Substitutions in a minibinder against a Haloferax MarR regulator

The target was a MarR family transcriptional regulator from Haloferax.

Target sequence: MTPEQGGHTPLSPRAKQAFEHLQPIIDEYESGMPVTDARQQLQSADQDPDAVDELLNKGYLYEVEGRVYVT

Starting binder sequence: SPLTRKLIGIIESMLSALDGLLTMLRRLYKTSGNPALVRSKILRVEAFKKALEKLYNLAVNGDIEESELEWRVKRYQKEFRKIMKWVAKLN

Structure prediction before any mutation:
Amino acid sequence: MTPEQGGHTPLSPRAKQAFEHLQPIIDEYESGMPVTDARQQLQSADQDPDAVDELLNKGYLYEVEGRVYVT
Amino acid sequence: SPLTRKLIGIIESMLSALDGLLTMLRRLYKTSGNPALVRSKILRVEAFKKALEKLYNLAVNGDIEESELEWRVKRYQKEFRKIMKWVAKLN
Repeated sequence: MTPEQGGHTPLSPRAKQAFEHLQPIIDEYESGMPVTDARQQLQSADQDPDAVDELLNKGYLYEVEGRVYVT
Repeated sequence: SPLTRKLIGIIESMLSALDGLLTMLRRLYKTSGNPALVRSKILRVEAFKKALEKLYNLAVNGDIEESELEWRVKRYQKEFRKIMKWVAKLN
């Protein structure tokens, strides 16, 4: 488990799992990842695609024109 | 605390740089051969600046623990460098 989880802005277990999965993928995108692709990535990994909403609300991601970035 | 003041100064430096960048991008938008790309850059810089302003306000109001502020500033510095590198690819 990375030292970034939970200690600074608590995430639910599903959102923590989702962030660990998405962060390296989003970091590969120069122009952000489409939010629909981020949800699909989670669904394909047997995770909850709605975890993206918690990550946005808690400031782990930010969104611009349907694309998400890591804060 | 000396660390908190240092961290606030780092945020202020990033905010100042983003303001200068936005001024430049808005001028470029008016003359760019690819205005959709320039607009996309403006929107991302504006969105990141808003996130950074929220962190700044937490820090100056004492509404964030110092260790969390330090962790957040380090992450925001990483994103700031990505944005500056990405924007520098303008033609």

All structures were predicted, and every effect came from comparing computed interfaces rather than from measurement.

The first mutant was L43→I + R75→A. Binder L43, on helix 2, rested against target E65, while R75, on helix 3, grazed target Q23, V70 and T71. The pair was predicted to be damaging, so the start remained the working design. The mutant could not be placed reliably on the target, leaving the cause unclear.

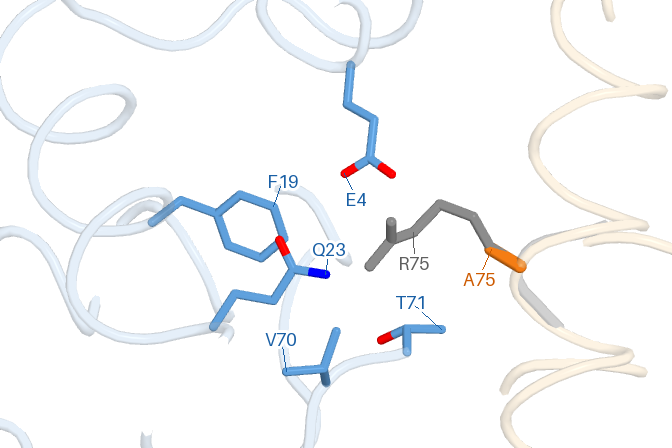
R75→A is overlaid on the earlier pose near target Q23, V70 and T71, with the old side chain gray, the new one orange and target residues blue. In every panel, a dashed line is a polar contact in that particular model; only those that persist from model to model count as bonds in the text.

Next, K54→Q + I64→Y changed a helix 2 residue and a loop residue, neither in steady contact with the target. This was predicted to be highly advantageous and became the working design. Q54 still had no stable partner, and Y64 only brushed target G7 and H8. Along helix 3, however, binder R75 now leaned on target Q23, K78 formed a salt bridge with target D27, and K82 hydrogen-bonded to that aspartate's backbone. The benefit may therefore have been indirect.

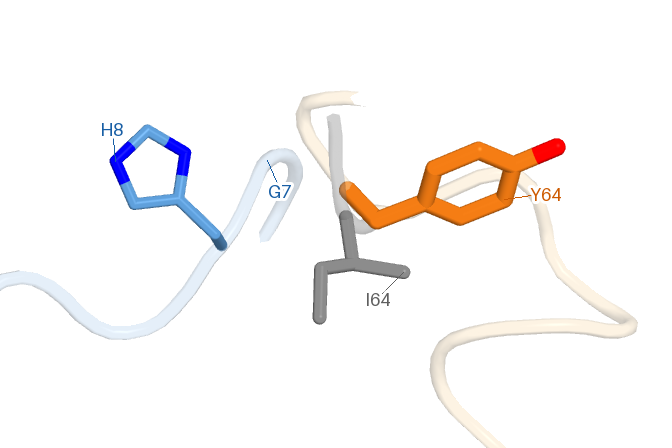
I64→Y is shown beside target G7 and H8, with the old binder overlaid on the new pose.

E68→F + R72→L altered helix 3. Binder E68 had hydrogen-bonded to target Y60, while R72 lay against that ring and bonded to target T9 and the backbone of K58 and G59. The combination was predicted to be severely damaging. F68 hardly reached Y60, and L72 had no lasting contact, probably because neither hydrophobic side chain could supply the hydrogen bonds.

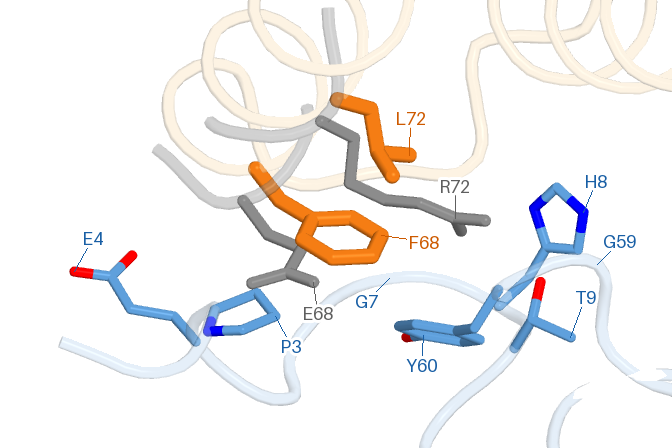
R72→L and E68→F appear with target T9, G59 and Y60.

In L58→D + Y76→F, the helix 2 leucine had skimmed target T9, and the helix 3 tyrosine had touched target T71 and bonded to the G59 backbone. The prediction was that this was damaging. D58 hydrogen-bonded to target H8 and F76 kept T71, but binder R72 lost its bonds to target T9 and K58. The two substitutions' effects could not be separated here.

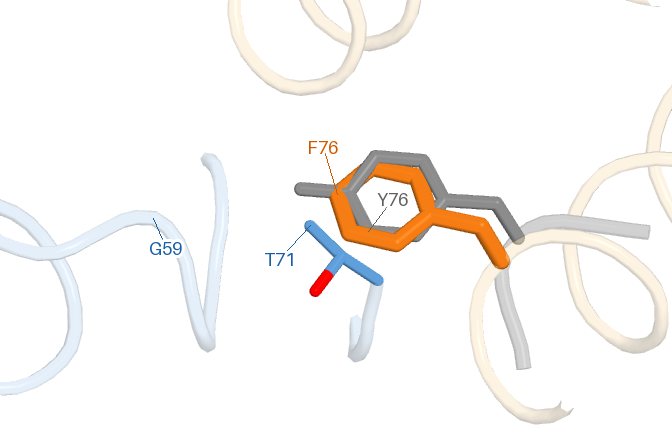
Y76→F is shown with target G59 and T71.

Then came L58→K + R75→I + E79→M. Binder L58 lay near target T9, R75 against target Q23, and E79, on helix 3, both touched and hydrogen-bonded to target Y62. These substitutions were predicted to be very damaging. No dependable pose emerged, although losing the glutamate's hydrogen bond was one plausible cause.

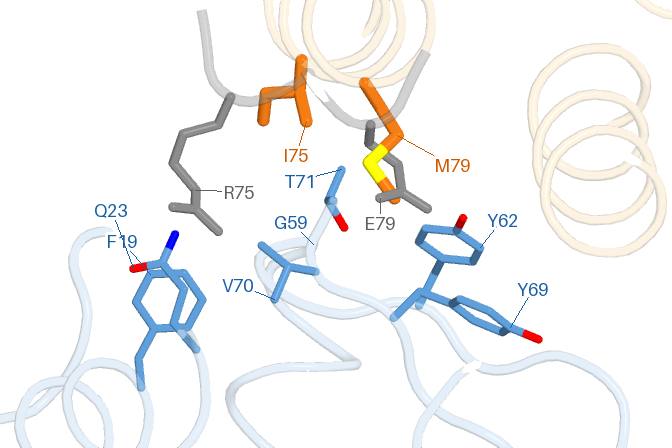
E79→M and R75→I appear near target Q23, Y62 and V70.

R75→G + Y76→F replaced the binder arginine beside target Q23 and the tyrosine contacting target G59 and T71. This mutant was predicted to be advantageous, and both substitutions were carried forward. G75 grazed T71 and F76 stayed against it, while binder R72 traded its bonds to target T9 and K58 for one to T71. Removing bulk may have let helix 3 settle differently. Since Y76→F had also accompanied L58→D, either that aspartate was probably costly or this glycine helpful.

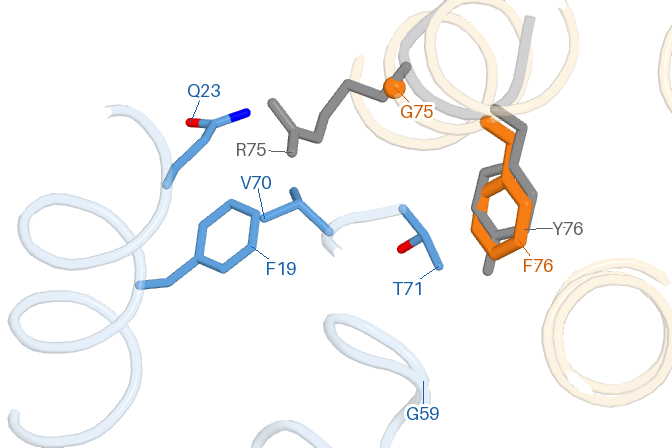
R75→G and Y76→F are shown with target Q23, G59 and T71.

In K50→R + Y64→I + I83→V, binder K50 on helix 2 had no regular partner, Y64 by now rested on target H8, and I83 on helix 3 brushed target Y62. The trio, predicted to be advantageous, became the working design. Each new residue behaved much like the old, and binder R39 lost its salt bridge to target E65, so the contacts did not explain the gain.

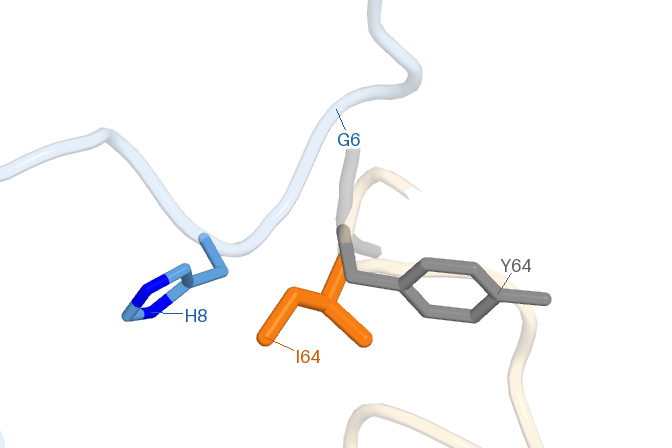
Y64→I appears beside target G6 and H8.

R44→W + R72→M + K82→G replaced three basic binder residues. R44, on helix 2, had bonded to target Y62 and lain across Y62, V64 and Y69. R72 had engaged target G59, Y60 and T71, and K82 had paired with target D27. The result was predicted to be severely damaging. The binder had no reliable placement, plausibly because polar anchors on both helices vanished together.

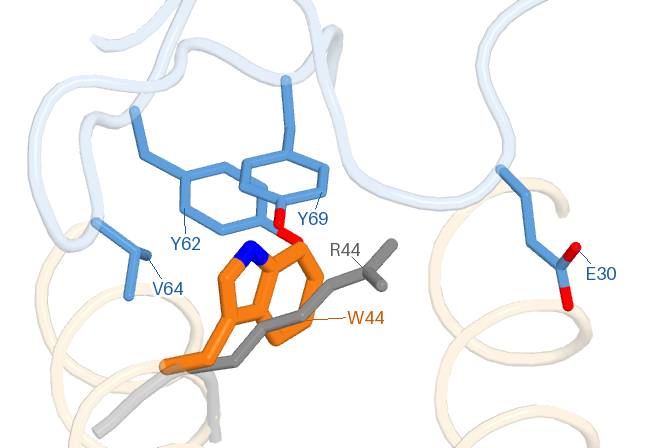
R44→W is overlaid on the earlier pose near target Y62, V64 and Y69.

F48→H + E79→R changed two binder residues that met target Y62 from helices 2 and 3. This pair was predicted to be strongly damaging. H48 hydrogen-bonded to Y62, but R79 left that ring for a salt bridge with target D27, and binder R72 lost its bond to target T71. The new polar contacts apparently could not compensate for disturbing the arrangement around Y62.

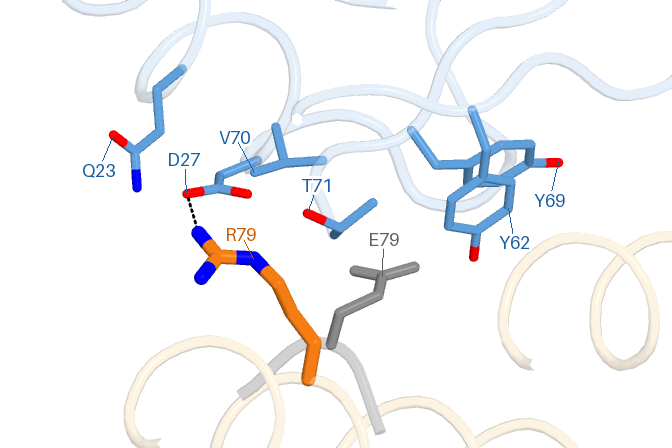
E79→R is shown with target D27, Y62, V70 and T71.

The next mutant was E65→D + K78→R + V83→R. The binder's own E65, in a loop, had no steady contact, K78 paired with target D27, and V83 grazed target Y62. It was predicted to be highly damaging. With no trustworthy pose, crowding near Y62 by the long R83 remained only a guess.

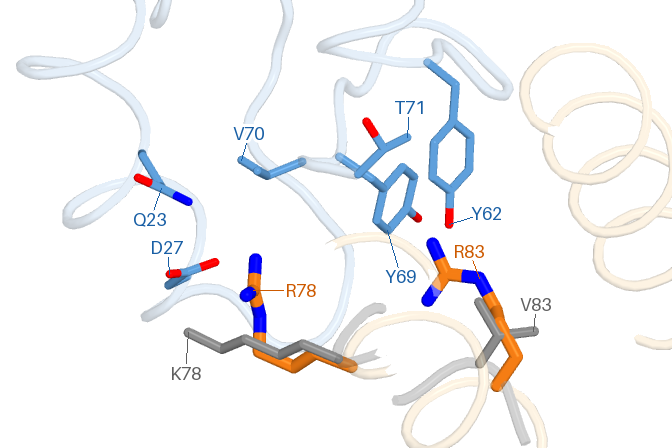
V83→R and K78→R are overlaid on the earlier pose near target D27 and Y62.

W71→Y + K82→R + V83→T lay along helix 3, where W71 covered target F19 and Y60, K82 paired with target D27, and V83 skimmed target Y62. Though chemically conservative, the set was predicted to be very damaging. R82 kept the salt bridge, but Y71 made only glancing contacts, T83 made no steady ones, and binder E79 lost target V70. Looser packing may have been responsible.

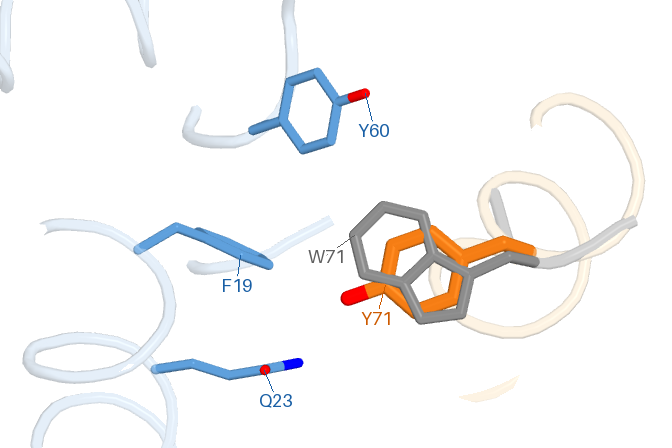
W71→Y appears with target F19, Q23 and Y60.

On helix 2, F48→L + A51→L replaced a ring lying against target Y62 and an alanine just reaching target G59, Y62 and T71. The effect was predicted to be severely damaging. Both leucines touched Y62, yet binder R44 lost target V64, and Q54 lost the contacts it had by then made with target N57 and K58. The reshaped surface may have displaced the helix.

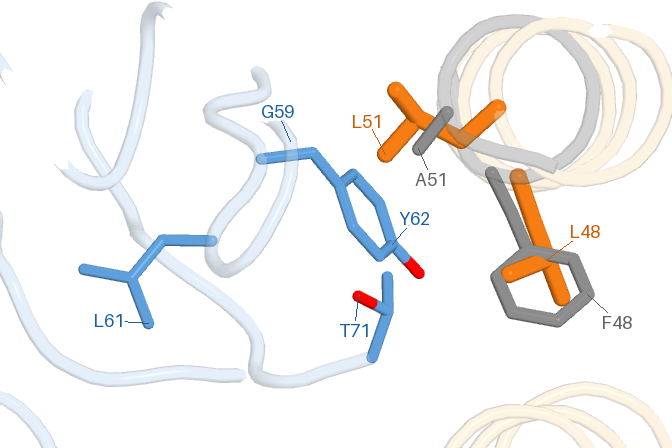
A51→L and F48→L are shown near target G59, Y62 and T71.

In L43→N + E65→F + V83→Y, binder L43 had rested on target E65, the binder's E65 had no partner, and V83 lay at the edge of target Y62. This too was predicted to be strongly damaging. No pose was convincing, so the contacts offered no explanation.

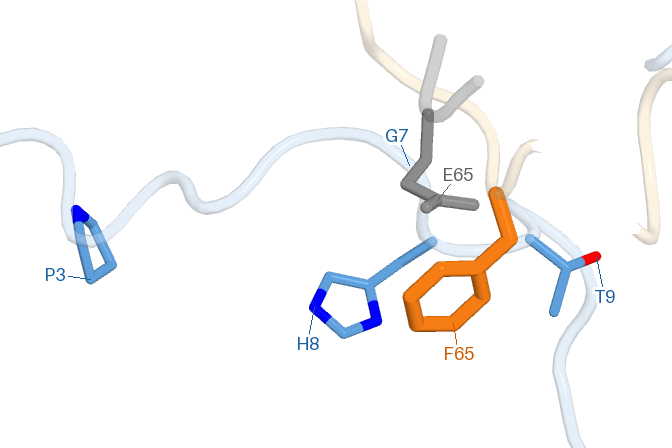
Binder E65→F appears near target P3, G7, H8 and T9.

W71→I + K89→S removed the binder's ring over target F19 and Y60 and a loop lysine's salt bridge to target E30. The pair was predicted to be tolerated, with essentially no change, and was not kept. Neither new residue held a contact, suggesting that both interactions were dispensable, and that W71→Y alone probably did not explain the earlier damage.

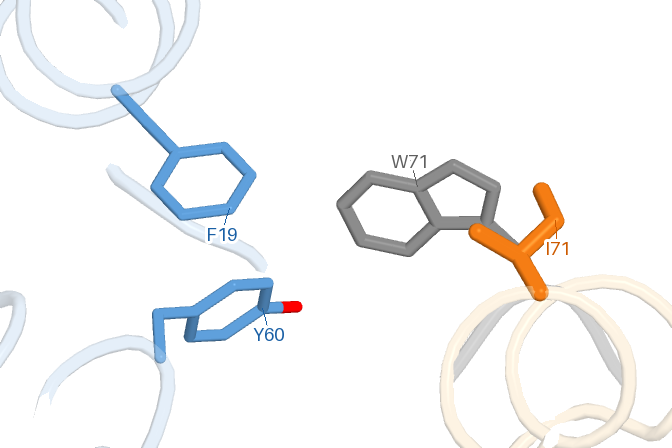
W71→I is shown beside target F19 and Y60.

W71→F + W86→F + L90→D changed that same tryptophan and two residues near the binder's C terminus that lacked steady contacts. Predicted to be tolerated and about neutral, it left the working design unchanged. F71 retained target F19, and positions 86 and 90 stayed unengaged. Binder R39 regained target E65 while R44 lost its packing against target Y62, perhaps an even trade.

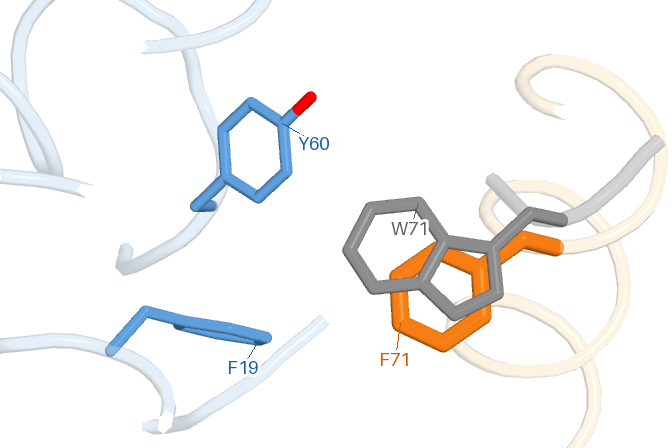
W71→F appears with target F19 and Y60.

R72→K + K78→R swapped two basic binder residues. R72 had touched target Y60 and bonded to target T71 and the G59 backbone, while K78 paired with target D27. Despite preserving charge, the swap was predicted to be severely damaging. K72 kept only Y60, and R78 lost the salt bridge, suggesting that reach and hydrogen-bond geometry mattered beyond charge.

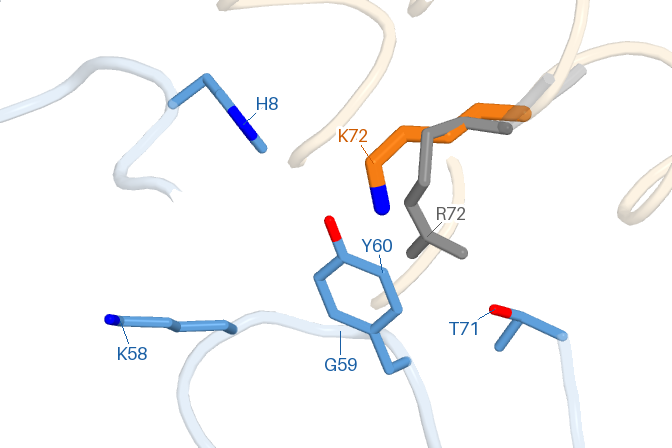
R72→K is shown with target G59, Y60 and T71.

The best design overall thus carried K50→R + K54→Q + R75→G + Y76→F + I83→V, with isoleucine restored at position 64. Together these were predicted to be highly advantageous over the start.

Final binder sequence: SPLTRKLIGIIESMLSALDGLLTMLRRLYKTSGNPALVRSKILRVEAFKRALEQLYNLAVNGDIEESELEWRVKGFQKEFRKVMKWVAKLN

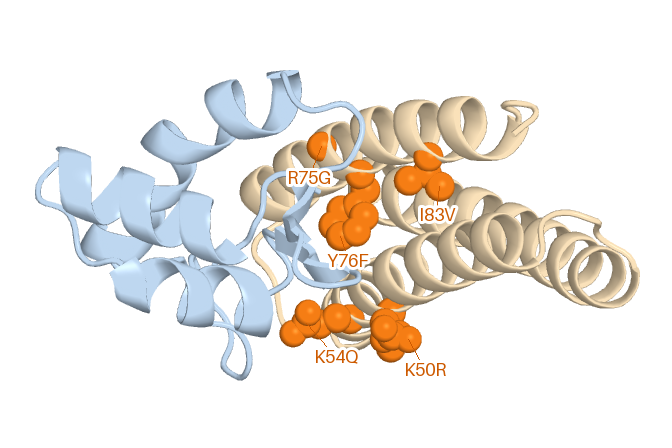
The final complex has the target in pale blue, the binder in pale orange, and side chains differing from the start as orange spheres.

Overall, the predictions favored a binder that surrounded target Y62 with hydrogen bonds from R44 and E79, an aromatic F48 and small alanines at 47 and 51. They favored arginine at binder position 72 for target G59, Y60 and T71, glutamate at 68 for Y60, and lysines at 78 and 82 for target D27. Hydrophobic binder residues completed the surface, with L43 on target E65, L58 and I64 on target H8, and F76 on target T71, next to the binder's tiny G75. Binder W71 and K89 appeared replaceable.

The predictions disfavored mutants that replaced binder L43, R72 or E79, put a charge at 58, or added bulk at 51 or 83. Because every mutant combined substitutions, these preferences for individual positions remained inferences.